# Side-chain swaps in a nanobody against a RusA-like resolvase

Target, a RusA-like resolvase: MTILTLDVPRPPMTANQQRSWHWRKVHQAKNLAETLVWAAAKQARIRPLTAPQTVSVVWYTPDARRRDTDALGPMLKASLDALVKSGVLVDDDSKHVTATSMAIELDRDRPRIEIHIQETP

Starting binder, a nanobody (VHH): QWQLVESGGGLVQAGGSLRLSCTASGFPVRDYMTGWYRQTAGNEREWVAFILPNGDPIYADSVKGRFTISRDNAKNTVYLQMNSLKPEDTAVYYCATIDTKIGWDISWGQGTPVTVSS

This is the structural model for those sequences.
């Protein structure tokens, strides 16, 4: 299992924000999210993963505000795109990524976003 | 009010070096993602390099190995050392800080032009 850590307290854009923001801000936020994941993947020096994988995004939140887990939809999409672009994944189709998940946990001391990549059992 | 002031741009021969500076006021650079974009005429601003709050640098592929970003927290300043400059590096360079704590809005400097002659 590989874990990429983004040392940021929140994703660049939630699903609600994607629906409400002007297209230019949506475009900018997508690019930032992809850049962060791409940079984390390059710094981790992950070799290409050719076996099928599961990919999970976990947001460790800085506070206990009420949040829907599907708020991470845009972050998950950006993570998959960046993992393909960085060469960590061959593709993000169902043959190469068999399942995805999103989770929210509380961590006031170390708010962050983690991307978990695990070989499909 | 967050303010970013760039300096250090100019005209340089291909293969030469320049050092850009960006001094921030109104916030500590160590708490945010601060770095550099560049823009050529008719194109969108493109990301060049950032330094993360934890001090880790990240670089666009086009500049990796030639540019070095650094941060001086005491001076609230971020530097971009640009070595082995190419004519393709000609652009207006913008300092940028990204408010990763709230809405990921980008605060921009005024820009400093860099021209690399062949």
């Amino acid at each position: 299992m590989t874990i990429l850590t983004l040392d940021v307290p929140r994703p660049p854009m939630t699903a609600n924000q994607q629906r409400s923001w002007h297209w230019r801000k949506v475009h900018q936020a997508k690019n930032l999210a992809e850049t962060l994941v791409w940079a984390a993947a390059k710094q981790a020096r992950i070799r290409p993963l050719t076996a099928p994988q599961t990919v999970s995004v976990v947001w460790y939140t800085p506070d206990a505000r009420r949040r829907d887990t599907d708020a991470l939809g845009p972050m998950l999409k950006a993570s998959l795109d960046a993992l393909v672009k960085s060469g960590v994944l061959v593709d993000d189709d169902s043959k190469h990524v068999t399942a995805t998940s999103m989770a929210i946990e509380l961590d006031r001391d170390r708010p962050r976003i983690e991307i978990h990549i695990q070989e499909t059992p | 009010q967050w303010q970013l002031v760039e300096s250090g741009g100019g005209l340089v021969q291909a293969g030469g070096s320049l050092r850009l500076s960006c001094t921030a006021s109104g916030f500590p650079v160590r708490d945010y993602m601060t770095g550099w974009y560049r823009q050529t005429a008719g194109n969108e601003r493109e990301w060049v390099a950032f330094i993360l709050p934890n001090g880790d640098p990240i670089y666009a592929d086009s500049v990796k190995g030639r540019f070095t970003i650094s941060r001086d927290n005491a001076k609230n300043t971020v530097y971009l050392q640009m070595n082995s400059l190419k004519p393709e590096d000609t652009a207006v360079y913008y300092c940028a800080t990204i408010d990763t704590k709230i809405g990921w809005d980008i605060s921009w400097g005024q820009g400093t032009p860099v021209t690399v002659s062949s």

The site combined a helical surface, including target K25, Q28, L32, T35, L36, W38, A39 and Q43, with the target loop from V8 to P12. The binder's CDR1, CDR2 and framework met the helical surface, while CDR3 touched both surface and loop. Numbering is sequential along each chain and follows no antibody scheme.

All structures and outcomes here were computed, and none was measured. Each mutant was made from the best design so far, called the parent, and compared with it.

## 1. G103E

Binder G103, in CDR3, only grazed target P12, W21 and K25. With glutamate there, the mutant came out far ahead in the prediction and became the parent. E103 lay against target W21 and made a backbone hydrogen bond to target K25. Its side chain probably supplied packing that glycine could not, and may also have restrained the loop.

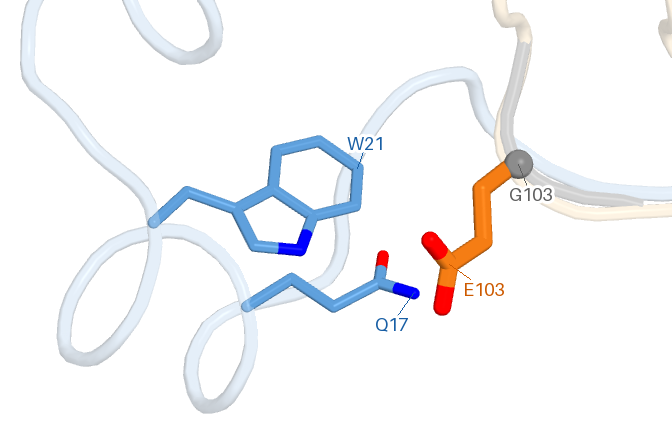
G103E near target Q17 and W21, with the old side chain gray, the new one orange and target residues blue. The close-ups each come from a single predicted structure, whose polar contacts are dashed; only those that persist from model to model count as bonds in the text.

## 2. W104Y

Binder W104, in CDR3, nestled among target V8, R10, P11, P12, L32 and L36, hydrogen bonding to the backbone of R10 and P11. Tyrosine was predicted to destabilize the complex greatly. Y104 lost target V8, L36 and the bond to P11, suggesting that its smaller ring spanned the gap between loop and helix less fully.

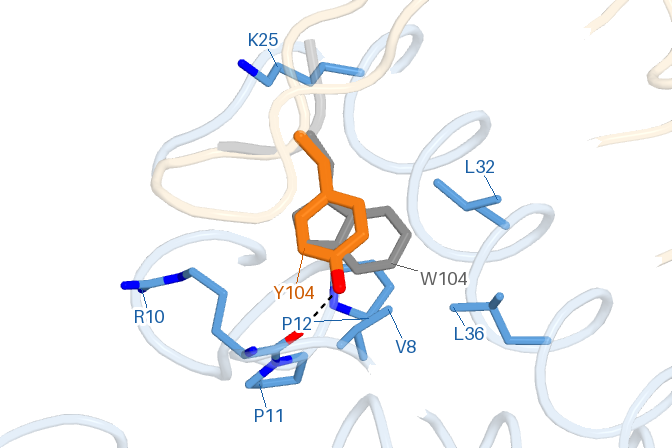
W104Y among target V8, R10, P11, P12, K25, L32 and L36.

## 3. T100E

Binder T100, in CDR3, rested on target V8. By the model, the glutamate mutant was much less likely to bind. E100 lay against target P9 instead. A longer, charged side chain may be costly beside this nonpolar stretch, where it would shed water without gaining a partner.

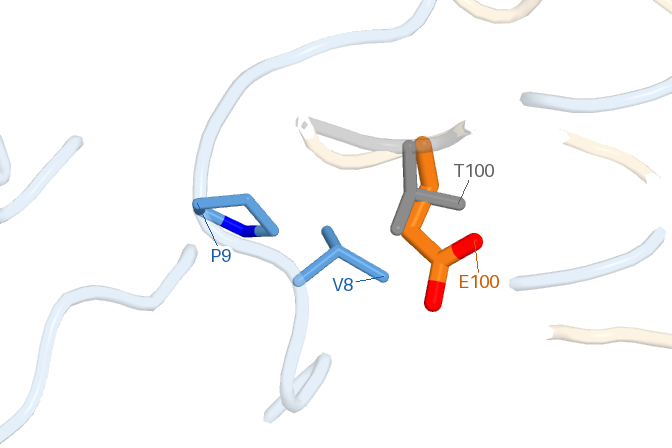
T100E beside target V8 and P9.

## 4. E103V and W104I

Binder E103 contacted target W21 and K25, while binder W104 bridged the target's loop and helix. The double swap was predicted to be tolerated, with about the same result as the parent, which was retained.

V103 only brushed target R10, and I104 lay along target V8, P9, R10 and P12. The binder shifted: its M33 moved from target L36 to A39, its Y37 hydrogen bonded to target T35 and its W47 reached target E34, while its E44 and D61 lost their partners. The new contacts may have offset the losses, but neither swap can be judged alone.

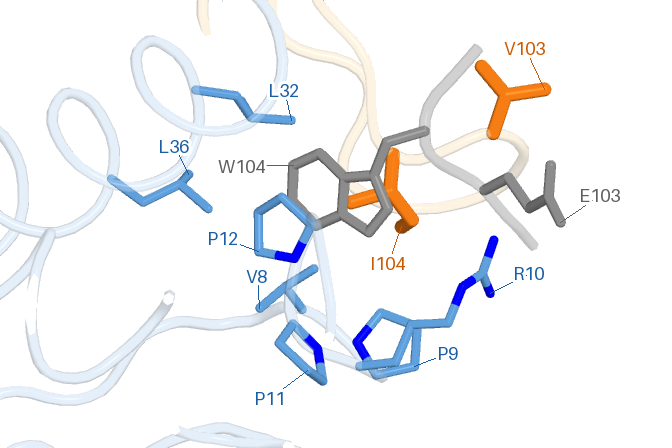
E103V and W104I with target V8 to P12, L32 and L36.

## 5. K101D

Binder K101, in CDR3, made only glancing contact with target P9 and R10. Reversing its charge was predicted to be damaging. D101 made a backbone hydrogen bond to target R10 but no salt bridge, so a nearby opposite charge did not guarantee pairing. The contacts do not explain the setback.

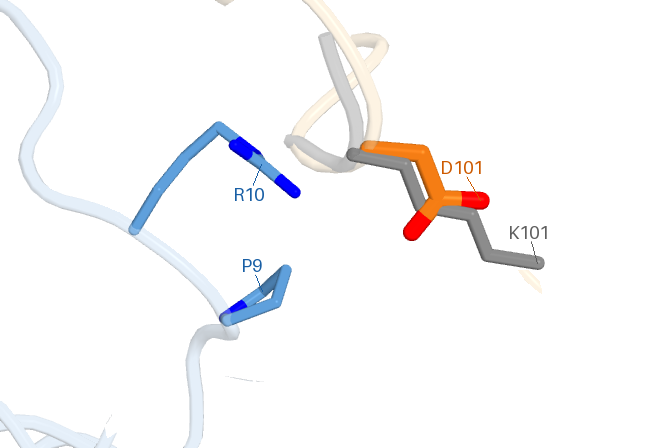
K101D beside target P9 and R10.

## 6. I58Y

Binder I58, in CDR2, touched target A39. Tyrosine was predicted to stabilize the complex, and the swap was carried forward. Y58 covered target L36, A39, A40 and Q43, and binder F50 and I106 both gained contact with target L32, although binder E44 lost its hydrogen bond to target H27. Alanines leave a shallow patch on a helix, which probably suited the flat ring.

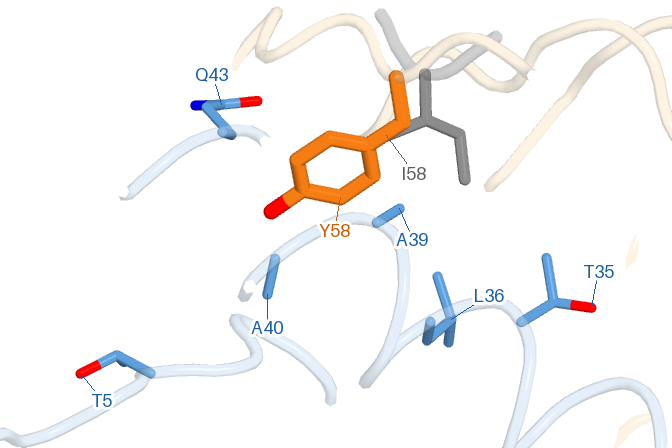
I58Y with target T5, T35, L36, A39, A40 and Q43.

## 7. I106S

Binder I106, in CDR3, leaned on target Q28 and L32. The serine mutant fell far behind in the prediction. It could not be placed reliably on the target, so its contacts are unknown. A small polar side chain plausibly removed needed hydrophobic cover from target L32.

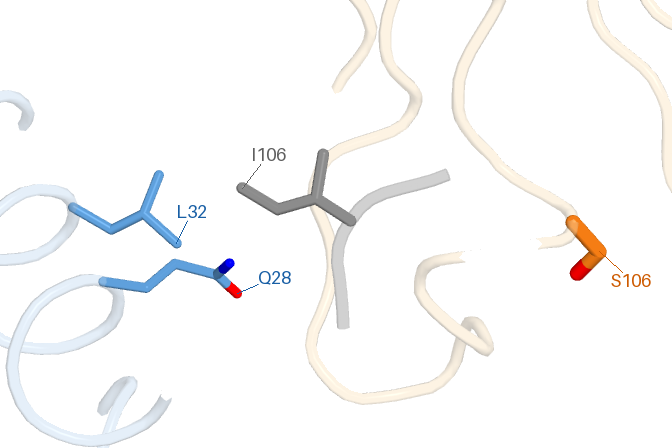
I106S laid onto the parent's pose, near target Q28 and L32.

## 8. K101Y and W104Y

Binder K101 skimmed target P9 and R10, and binder W104 sat between the target loop and target L32 and L36. Together, the tyrosines were predicted to be severely damaging. Y101 met target P9, but Y104 again missed target V8 and L36, and binder F50 and I106 came away from target L32. Since W104Y alone had fared similarly, it was probably the main cause.

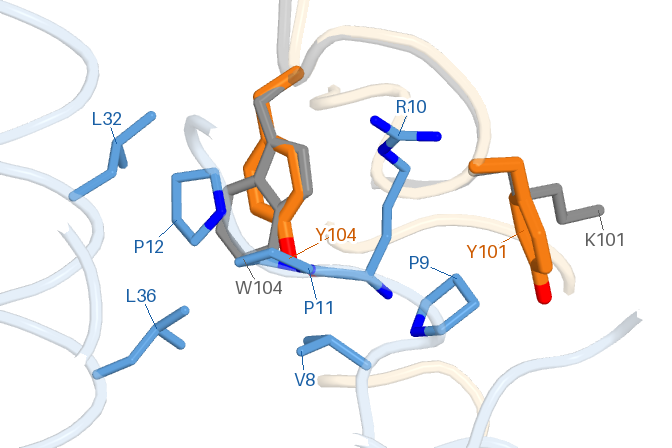
K101Y and W104Y with target V8 to P12, L32 and L36.

## 9. Y58L and I106W

Binder Y58 covered target L36, A39, A40 and Q43, while binder I106 touched target Q28 and L32. This mutant was less likely to bind, by the model. It adopted a different pose, with L58 on target W38 and K42, and W106 against target T35 and hydrogen bonded to target N31. Either the lost ring or the added bulk could have displaced the binder.

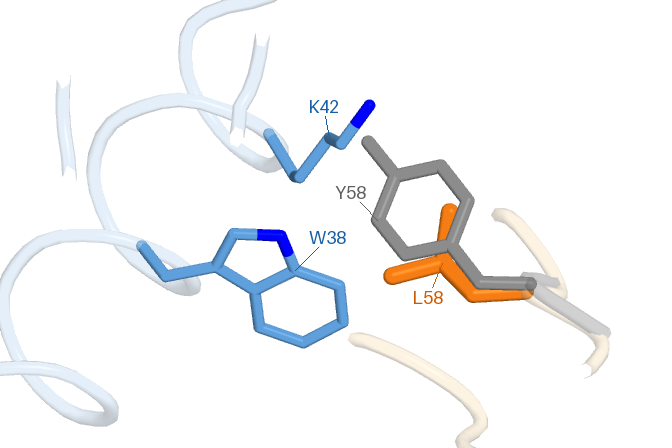
Y58L near target W38 and K42, with the parent laid onto the new pose.

## 10. F50R

Binder F50, in CDR2, lay against target L32. Arginine was predicted to destabilize the complex severely. No dependable pose emerged, so the explanation is tentative: a charged group probably fitted poorly where an aromatic ring had covered a leucine.

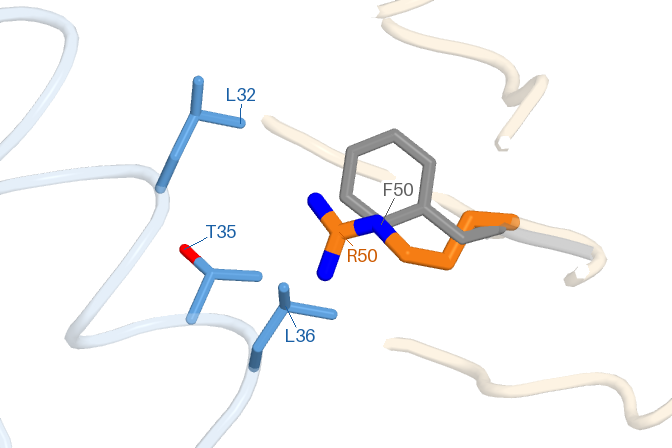
F50R laid onto the parent's pose, near target L32, T35 and L36.

## 11. Y58R

The ring of binder Y58 spread over target L36, A39, A40 and Q43. The prediction put the arginine mutant far behind. R58 touched target A39 and hydrogen bonded to Q43 but left L36 and A40, while binder I106 lost target L32. The new bond apparently could not replace broad packing.

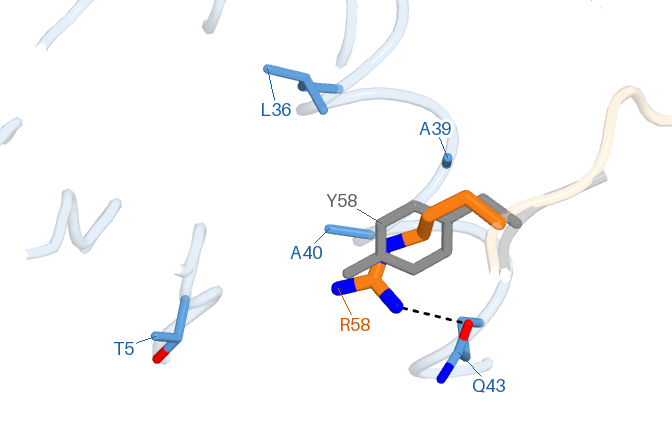
Y58R with target T5, L36, A39, A40 and Q43.

## 12. Y58W

This swap enlarged the ring of binder Y58, on the same patch around target A39. Tryptophan came out behind in the prediction, though by less than arginine. W58 retained target L36, A39 and A40, reached target L6 and hydrogen bonded to target Q43. These contacts do not account for the decline, although the larger ring may have fitted less comfortably.

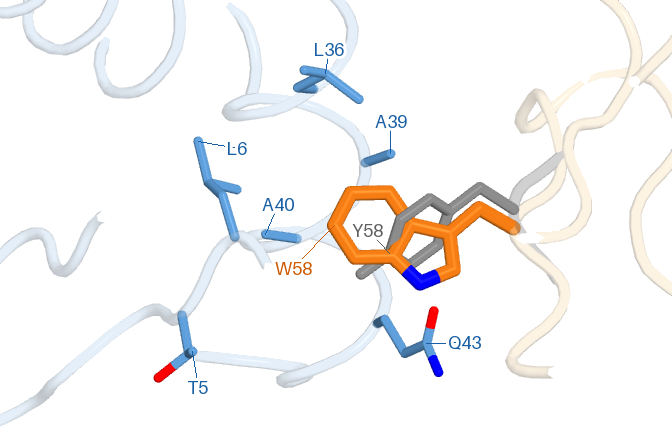
Y58W with target T5, L6, L36, A39, A40 and Q43.

## 13. P57T and I102Q

Binder P57, in CDR2, lightly touched target Q43, and binder I102, in CDR3, made a backbone hydrogen bond to target R10. The pair of swaps was predicted to be advantageous, and this mutant became the parent.

T57 and Q102 kept those same contacts, while binder F50 gained target L36. Replacing proline may have let CDR2 settle, or glutamine may have suited an exposed position, but neither swap was tested alone.

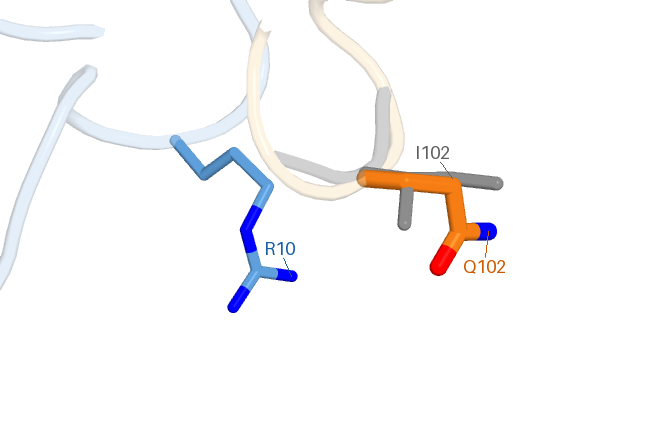
I102Q beside target R10.

## 14. W104M

Binder W104 still lay among target V8, R10, P11, P12, L32 and L36, now with hydrogen bonds involving target R10 and K25. Methionine made binding far less likely, by the model. M104 kept only target V8, P12 and L32. The pose shifted, pulling binder F50 off both target leucines and bringing binder E44 near the like charge of target E34. The flexible chain probably could not anchor the pose as the indole ring had.

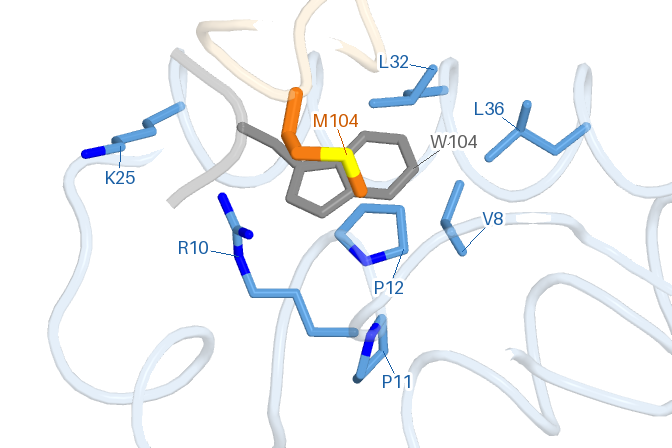
W104M among target V8, R10, P11, P12, K25, L32 and L36.

## 15. D105Q

Binder D105, in CDR3, formed a salt bridge with target K25. Neutral glutamine was predicted to be highly damaging. Q105 scarcely reached the lysine, which paired with binder E103 instead. Binder T100 and K101 gained contacts on the target loop, but binder F50 and I98 lost theirs on the helix. The original bridge may therefore have helped position the wider interface.

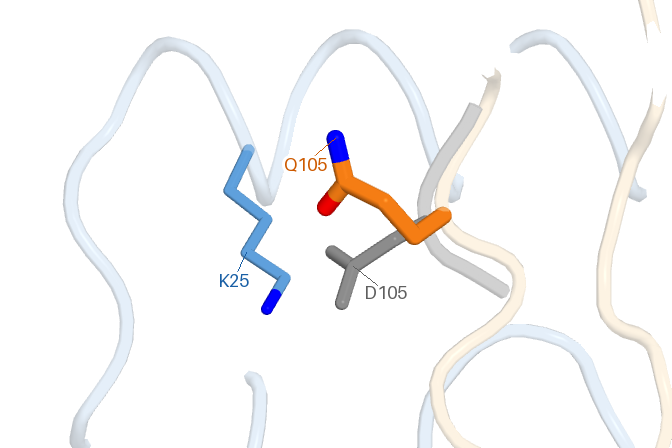
D105Q beside target K25.

## 16. Y58Q

In the current parent, binder Y58 still covered target L36, A39, A40 and Q43. The glutamine mutant finished far behind in the prediction. Q58 kept only target A39. Binder F50 also lost target L36, binder L52 lost target D7, and the backbone bond to target R10 passed from binder Q102 to K101. As with arginine, a flexible polar chain seemed a poor substitute for the ring.

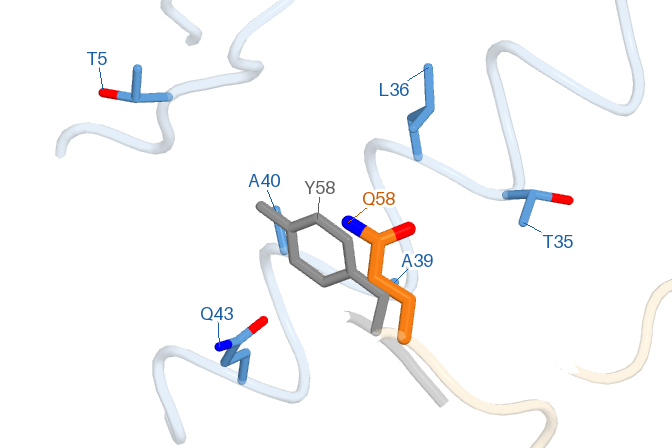
Y58Q with target T5, T35, L36, A39, A40 and Q43.

## 17. T57I and W104P

Binder T57 grazed target Q43, while binder W104 joined the target loop to target L32 and L36. The two swaps were predicted to destabilize the complex greatly. I57 found no lasting contact, P104 kept only target V8, R10 and P12, and the pose shifted, moving binder M33 and F50 off target L36. Proline's small size and constrained backbone are likely culprits, though a contribution from T57I cannot be excluded.

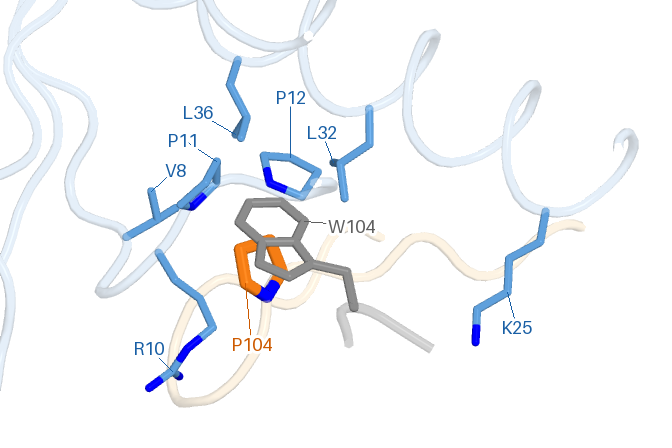
W104P among target V8, R10, P11, P12, K25, L32 and L36.

## The best design and what the target wants

Mutant 13, carrying P57T, I58Y, I102Q and G103E, was the best overall. It came out far ahead of the starting binder in the prediction, with a confidently modelled interface.

Final sequence: QWQLVESGGGLVQAGGSLRLSCTASGFPVRDYMTGWYRQTAGNEREWVAFILPNGDTYYADSVKGRFTISRDNAKNTVYLQMNSLKPEDTAVYYCATIDTKQEWDISWGQGTPVTVSS

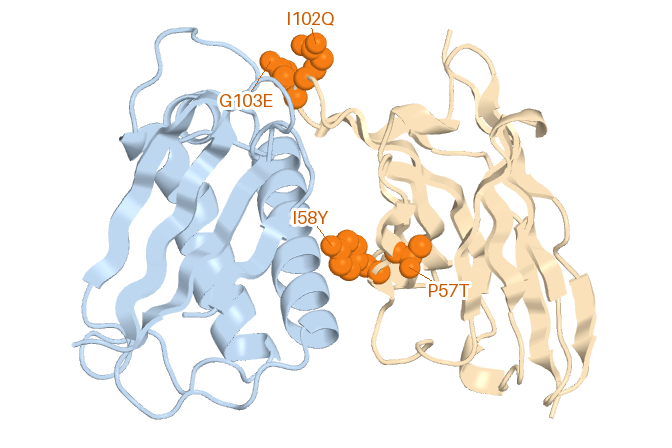
The final complex, with the target pale blue, the binder pale orange and side chains that differ from the start as orange spheres.

The predictions favored a binder that held the target's loop and helical surface together. Tryptophan at binder position 104 reached both. Its only tolerated replacement was isoleucine, alongside E103V and in a shifted pose. At binder position 58, tyrosine best suited the patch around target A39 and A40, ahead of tryptophan and isoleucine and far ahead of arginine and glutamine.

Around these anchors, the model preferred hydrophobic side chains at binder positions 50 and 106 to cover target L32, aspartate at 105 to pair with target K25, and glutamate over glycine at 103, beside target W21. Binder T57 and Q102 were favored as a pair.

The predictions argued against charged or small polar residues facing target L32, acidic residues at binder positions 100 and 101, loss of the charge at 105, and trading broad aromatic packing for an isolated hydrogen bond.